# Mutating a minibinder against a bacterial OmpR/PhoB-type domain

The target is a bacterial OmpR/PhoB-type domain-containing protein, and the sequence used may be just one domain of it. The binder is an 89-residue minibinder.

Target: MGTLIIDLDKFEVTAEGAKVELTATEFKILQLLASRRGRVLTRDQILDFLWGTEKAVVDRTVDVHIRNLREKLGAAASLIKNIRGVGYKLEE

Starting binder: SEAAQEAEFQRLLRQVERDGERLLRGLPSMTPDEQQAAILRFLEENSNRFFALLLNGGPSRARAARFQAESHAATQSVLRRVRRVLEAQ

Backbone model:
């Protein structure tokens, strides 16, 4: 299982010992998943975190951001699980 | 410096307003798919500009929290106006 380190004070992510450059949205999604590690978050819950009360304006983007995030994480991408019909979770 | 960080932050807040006005003016002439793409582009470009201020030894924890809260509020203000335009269609 790949190693993933998130520094919330510096907004830095290290995967497999190497620093990873994430977009603002990718970082926010990873931060949310990590704060609820082991629990499945629905797309709606992720949208609520990202866009709040106006999330309906942009309700189709979570999967794209997760895909891009997984590409950047390399081997650590295996920590992000797609729970079909429900959402996403970050494992240990 | 803190003064430079603050000046750039205020510039980015003004950028959100300008980009928001441009987005709002264009929405009526777009298809629904074009509208979604334009809204997403607005959100991503501005979010990334603010995020760049936070990276790699940027502002103090307190300033970062304020920047995040104020940028979120500015973005929500634009999205609320976008929602009203879309609902009028």
């Amino acid at each position: 299982m790949g190693t993933l380190i998130i520094d919330l004070d510096k907004f830095e992510v290290t995967a497999e010992g190497a620093k990873v450059e994430l977009t603002a949205t990718e970082f926010k999604i990873l931060q949310l998943l990590a704060s609820r590690r082991g629990r499945v978050l629905t797309r709606d819950q992720i949208l609520d975190f990202l866009w709040g009360t106006e999330k309906a304006v942009v309700d189709r983007t979570v999967d794209v951001h997760i895909r891009n995030l997984r590409e950047k994480l390399g081997a650590a991408a295996s920590l992000i699980k797609n729970i079909r019909g429900v959402g996403y979770k970050l494992e240990e | 410096s803190e003064a430079a960080q603050e000046a750039e932050f205020q510039r980015l807040l003004r950028q959100v307003e300008r980009d928001g006005e441009r987005l709002l003016r264009g929405l009526p002439s777009m298809t629904p798919d074009e509208q979604q793409a334009a809204i997403l582009r607005f959100l991503e470009e501005n979010s990334n500009r603010f995020f760049a201020l936070l990276l790699n030894g940027g502002p103090s924890r307190a300033r970062a929290a304020r920047f995040q809260a104020e940028s979120h509020a500015a973005t929500q203000s634009v999205l609320r106006r976008v929602r009203r335009v879309l609902e009028a269609q």

The target's site runs from a strand and loops around Phe11 and Thr23, across helical Ala24, Thr25, Phe27 and Trp51, to the stretch from Glu54 to Arg60. The binder faced it with helices 2 and 3. All structures and binding effects here are model predictions, not experimental findings. Each mutant was made from, and compared with, the best design so far (the incumbent).

## Q36R + L79V

Binder Gln36, in helix 2, grazed target Val57, Val58 and Asp59, while Leu79, in helix 3, rested against target Glu54. The predicted result was a loss in binding relative to the incumbent. Arg36 formed a salt bridge with Asp59 and Val79 still met Glu54, so the contacts don't explain the drop.

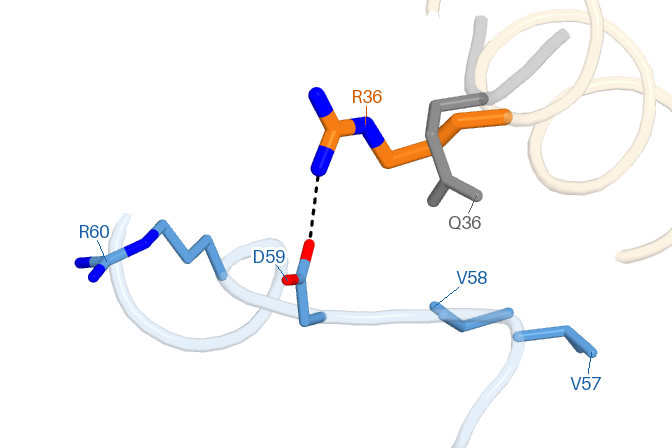
Q36R near target Val57, Val58, Asp59 and Arg60, with the old side chain gray, the new one orange and target residues blue. In every panel, a dashed line is a polar contact in that particular model; the description keeps to bonds found in a majority of the models.

## Q36M + Q76S

Gln36 changed again, along with helix 3's Gln76, which hydrogen-bonded to the backbone of target Trp51 and lay against Glu54. The pair probably left the binder binding far less tightly. No reliable complex emerged. Serine may be too short to reach that backbone, though Met36 could share the blame.

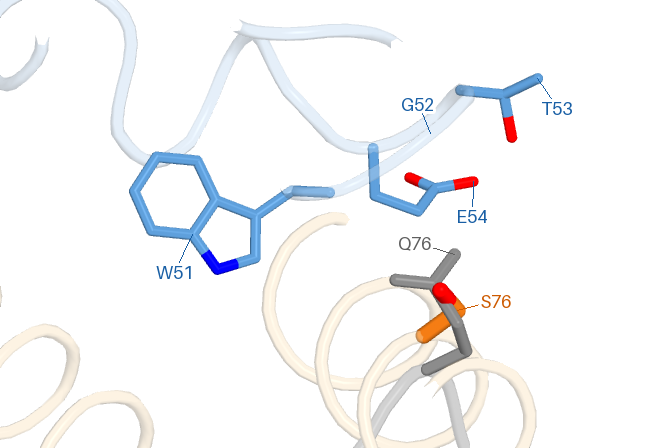
Q76S beside target Trp51, Gly52, Thr53 and Glu54.

## E44Q + R80K

Glu44, in helix 2, hydrogen-bonded to target Thr25 and His65, and Arg80, in helix 3, leaned on target Glu54. The modelled complex bound much less tightly than the incumbent, and the binder's placement was uncertain. Glutamine keeps glutamate's shape without its charge, so the carboxylate may matter, but R80K wasn't tested separately.

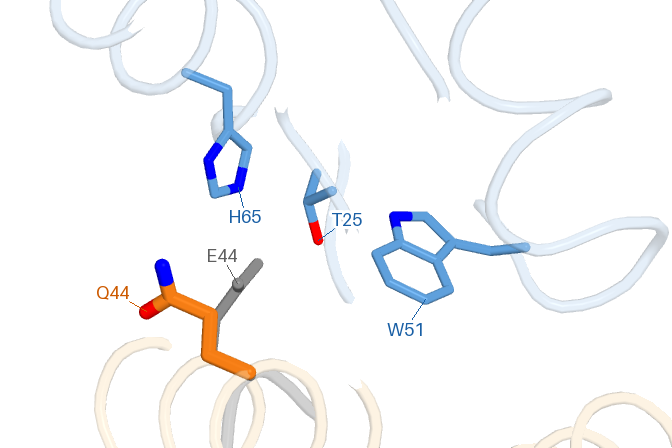
E44Q with target Thr25, Trp51 and His65.

## R61Y + R83K

Both helix 3 arginines made salt bridges, Arg61 with target Asp9 and Arg83 with target Glu54. This mutant was expected to bind less tightly. Lys83 kept its bridge, whereas Tyr61 only brushed Asp9, making the lost charge pair the likelier cause.

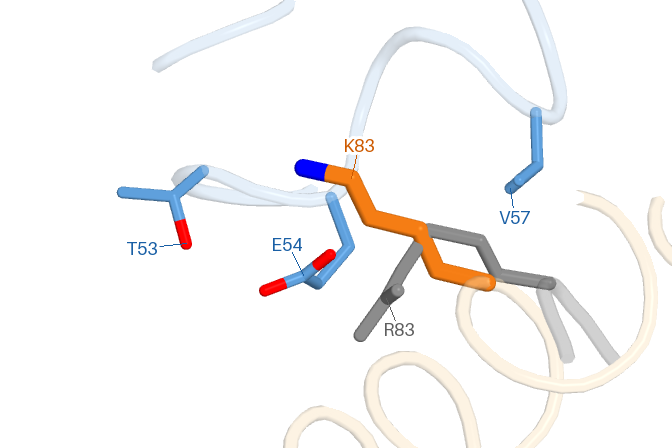
R83K near target Thr53, Glu54 and Val57.

## L55D + R61N

Leu55, in helix 2, sat against target Phe11, and Arg61 paired with Asp9. The model suggested affinity far lower than before. It found no convincing pose, plausibly because a carboxylate is a poor neighbor for a phenyl ring and asparagine cannot make a salt bridge.

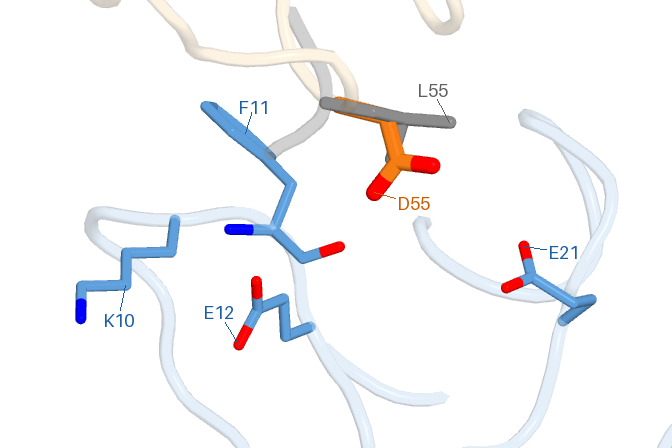
L55D among target Lys10, Phe11, Glu12 and Glu21.

## R61N + A64F

The same replacement of Asp9's partner came with a change at Ala64, a helix 3 residue at the fringe of target Phe11. The prediction was a large loss in binding, with no dependable pose. Phe64 may have crowded the site, but R61N appeared in both this mutant and the last, and could account for both losses.

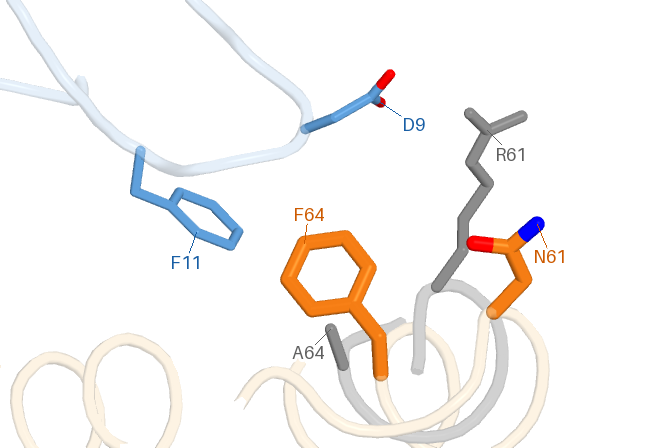
R61N + A64F with target Asp9 and Phe11.

## N48S + N56V

In helix 2, Asn48 hydrogen-bonded to the backbone of target Ala24, and Asn56 skimmed target Lys10, Glu12 and Lys19. These mutations probably left binding much weaker. The binder could not be placed with confidence. Serine may fall short of Ala24, although valine's poor fit to helices could also have contributed.

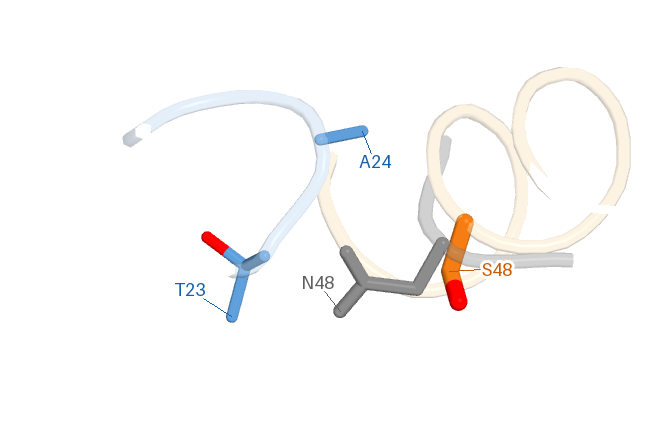
N48S next to target Thr23 and Ala24.

## L43Y + L54M

These helix 2 leucines made hydrophobic contacts, Leu43 with target Trp51 and Val58, and Leu54 with target Phe11. The computed complex bound less tightly than the incumbent. Met54 stayed on Phe11, while Tyr43 kept Trp51 and hydrogen-bonded to target Lys28 but lost Val58. An exposed hydrogen bond may have been a poor trade for a snug aliphatic fit.

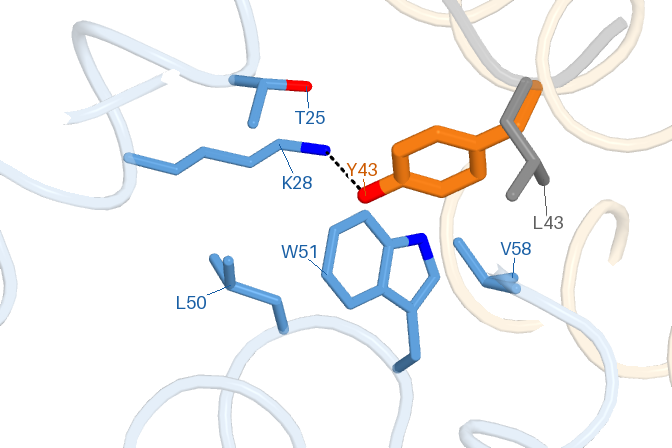
L43Y with target Thr25, Lys28, Leu50, Trp51 and Val58.

## I39L + F51H

In helix 2, Ile39 touched target Val57, and Phe51 nestled among target Phe11, Thr23, Ala24 and Phe27. The mutant was expected to bind less tightly. Leu39 added Val58 and binder Ala64 closed onto Phe11, but His51 lost Thr23. A smaller, more polar ring probably filled this greasy patch less well.

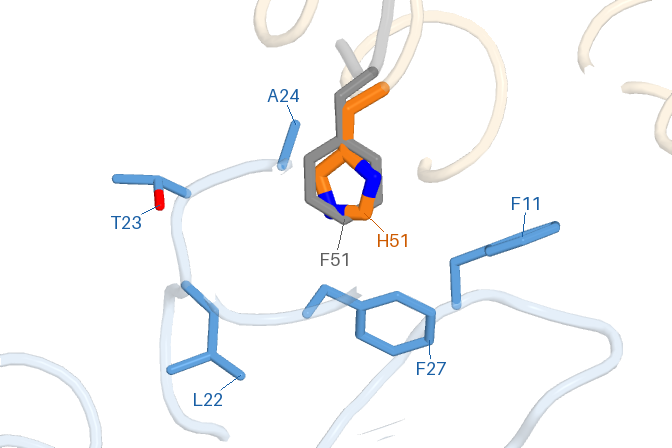
F51H amid target Phe11, Leu22, Thr23, Ala24 and Phe27.

## F51L + L55V

Phe51 changed again, now with Leu55, which shared its contact with target Phe11. The model put affinity lower than before and gave no trustworthy pose. Both side chains shrank, which may have left Phe11 poorly covered.

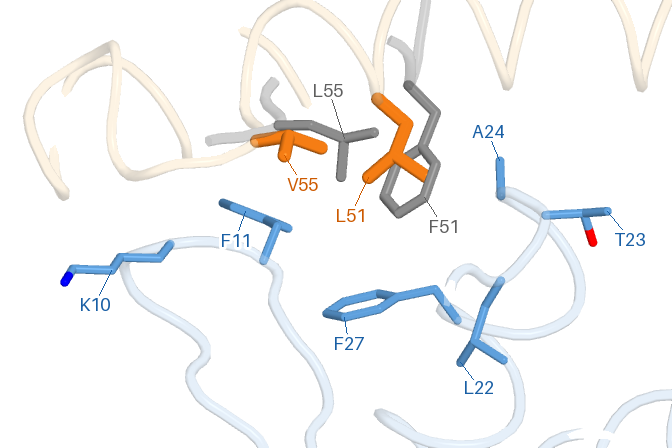
F51L + L55V near target Phe11, Thr23, Ala24 and Phe27.

## L54F + A64L

Leu54 lay against target Phe11, and Ala64 just reached it. The predicted outcome was a large loss against the incumbent, with the docking unresolved. Enlarging both residues may have overfilled the space around Phe11.

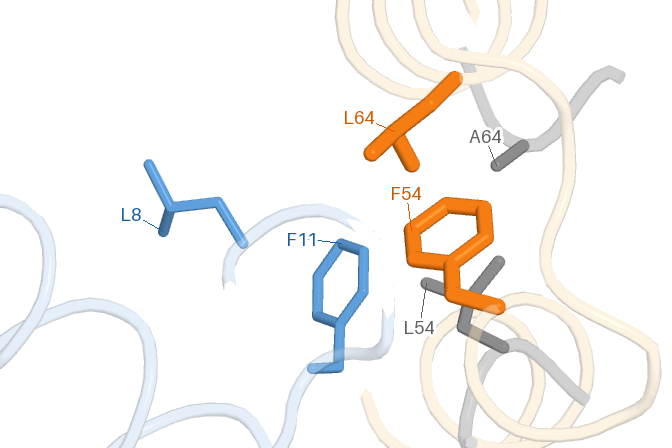
L54F + A64L beside target Leu8 and Phe11.

## E44W + R83Y

Glu44 hydrogen-bonded to target Thr25 and His65, and Arg83 paired with target Glu54. The substitutions probably left the binder holding on far less tightly. No pose was credible, perhaps because bulky aromatics could replace neither charged group.

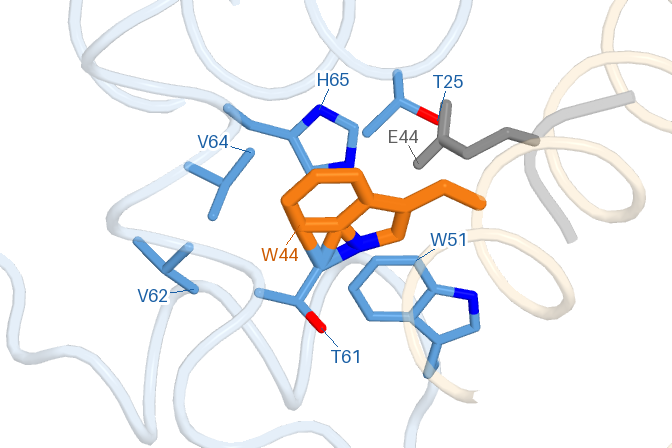
E44W with target Thr25, Trp51, Thr61 and His65.

## Q36R + N48L

Gln36 grazed target Val57 through Asp59, and Asn48 bonded to the Ala24 backbone. The predicted complex was much weaker than the incumbent's, and its geometry was uncertain. Arg36 had allowed a defined pose alongside L79V, so suspicion falls on Leu48, whose side chain cannot hydrogen-bond.

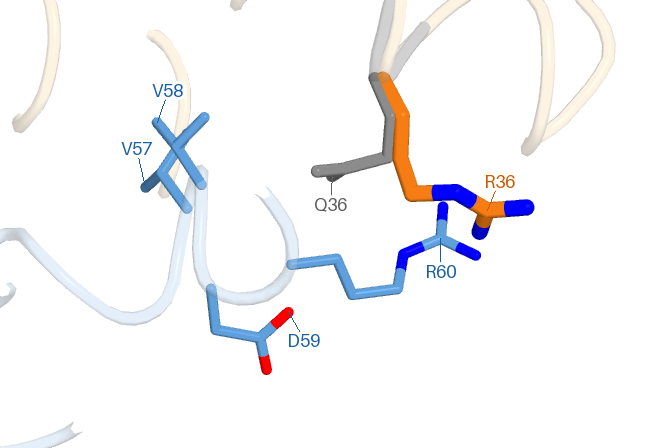
Q36R, laid onto the earlier design's pose, near target Val57, Val58, Asp59 and Arg60.

## L40E + F51Y

Leu40, in helix 2, touched target Thr61, and Phe51 occupied the patch around target Phe11 and Phe27. With these mutations, the binder was expected to bind more tightly, and it became the incumbent.

Glu40 formed a salt bridge with target Arg60. Tyr51 kept phenylalanine's contacts and added a hydrogen bond to the Phe11 backbone, while binder Ala64 settled against Phe11. Unlike histidine or leucine, tyrosine preserves the full benzene ring, which may be why it fitted. Either mutation, or both, could have supplied the gain.

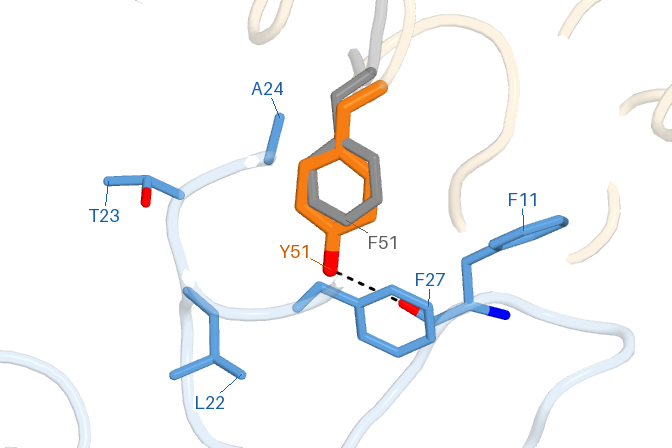
F51Y among target Phe11, Leu22, Thr23, Ala24 and Phe27.

## E44N + H72I

In the new incumbent, Glu44 hydrogen-bonded to target Thr25, and helix 3's His72 lightly touched target Phe49 through Gly52. The model suggested a steep fall in affinity and could not settle on a pose. As with glutamine and tryptophan, position 44 had lost its charge, a plausible common cause, though each came with a second mutation.

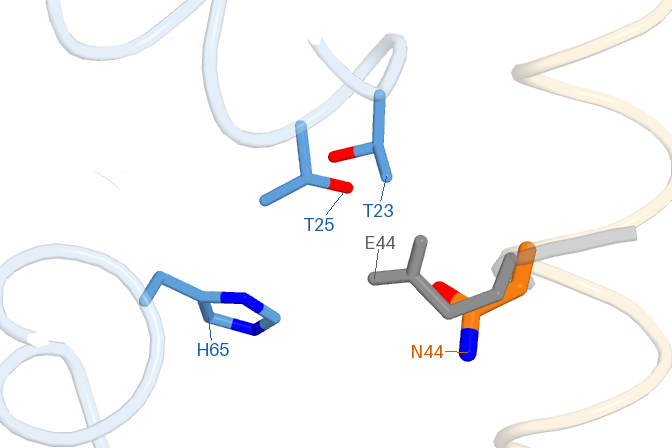
E44N near target Thr23, Thr25 and His65.

## L79E + R83H

Leu79 rested on target Glu54, while Arg83 formed a salt bridge with it and also touched Val57. The computed result was a large loss in binding, without a reliable pose. Glu79 would likely repel Glu54, and histidine is shorter than arginine and mostly uncharged.

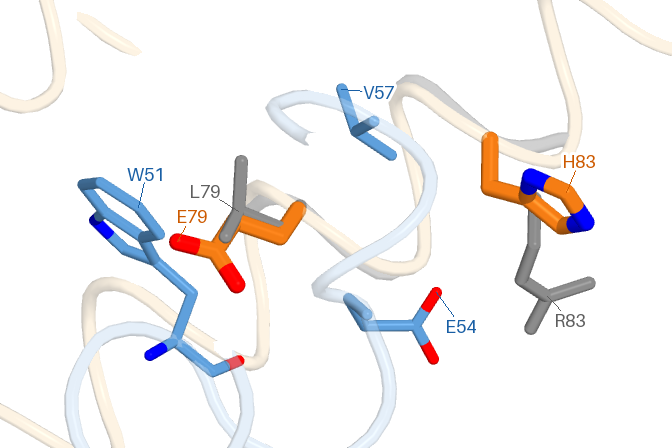
L79E + R83H, laid onto the earlier design's pose, with target Trp51, Glu54 and Val57.

## G58A + R80Y

Binder Gly58, in a loop, had no lasting target contact, and Arg80 leaned on target Glu54. The pair probably left the binder binding more tightly, and both mutations were kept.

Ala58 made no steady contact either, and Tyr80 still lay against Glu54. Binder Leu55 lost its contact with Phe11, and Asn56 lost a backbone hydrogen bond to target Lys10, so the contacts don't explain the gain. Alanine might stiffen the loop, or tyrosine might offer Glu54 a broader surface.

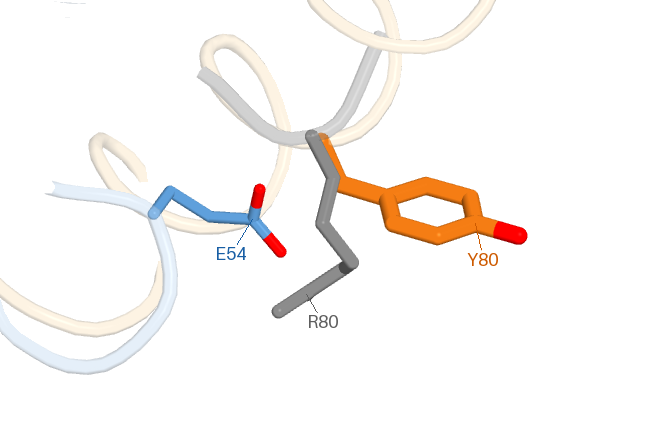
R80Y beside target Glu54.

## The resulting design

The best design overall carried L40E + F51Y + G58A + R80Y. It was predicted to bind far better than the start, with a confidently modelled interface.

Final binder: SEAAQEAEFQRLLRQVERDGERLLRGLPSMTPDEQQAAIERFLEENSNRFYALLLNGAPSRARAARFQAESHAATQSVLYRVRRVLEAQ

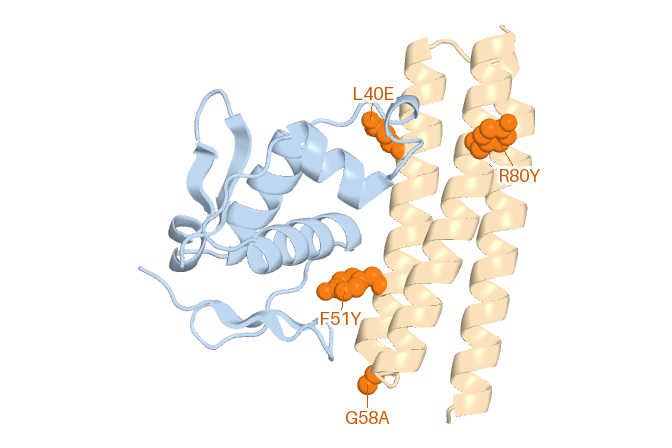
The whole final complex, with the target pale blue, the binder pale orange and side chains that differ from the start as orange spheres.

## What this target wants

Mutations always came in pairs, so single-position preferences are inferences. Around target Phe11 and Phe27, the predictions favor a full-sized aromatic at binder position 51, preferably tyrosine reaching the Phe11 backbone, with Leu54, a small Ala64 and Gln68 alongside. Near target Trp51, Val57 and Val58, they favor aliphatic Ile39, Leu43, Leu79 and Val82.

The favored polar anchors are binder Glu44 to target Thr25, Asn48 to the Ala24 backbone, Gln76 to the Trp51 backbone and Thr53, Arg61 to Asp9, and Arg83 to Glu54. Binder Gln36 also bonded to the Asp59 backbone in the final model. Glu40, Ala58 and Tyr80 came with predicted gains, although Glu40's bridge to Arg60 was not among the final contacts.

The predictions argue against removing the charge at 44 or 61, shortening or greasing the polar anchors, crowding Phe11, and placing acids beside Phe11 or Glu54. A new salt bridge or hydrogen bond was no guarantee of tighter predicted binding.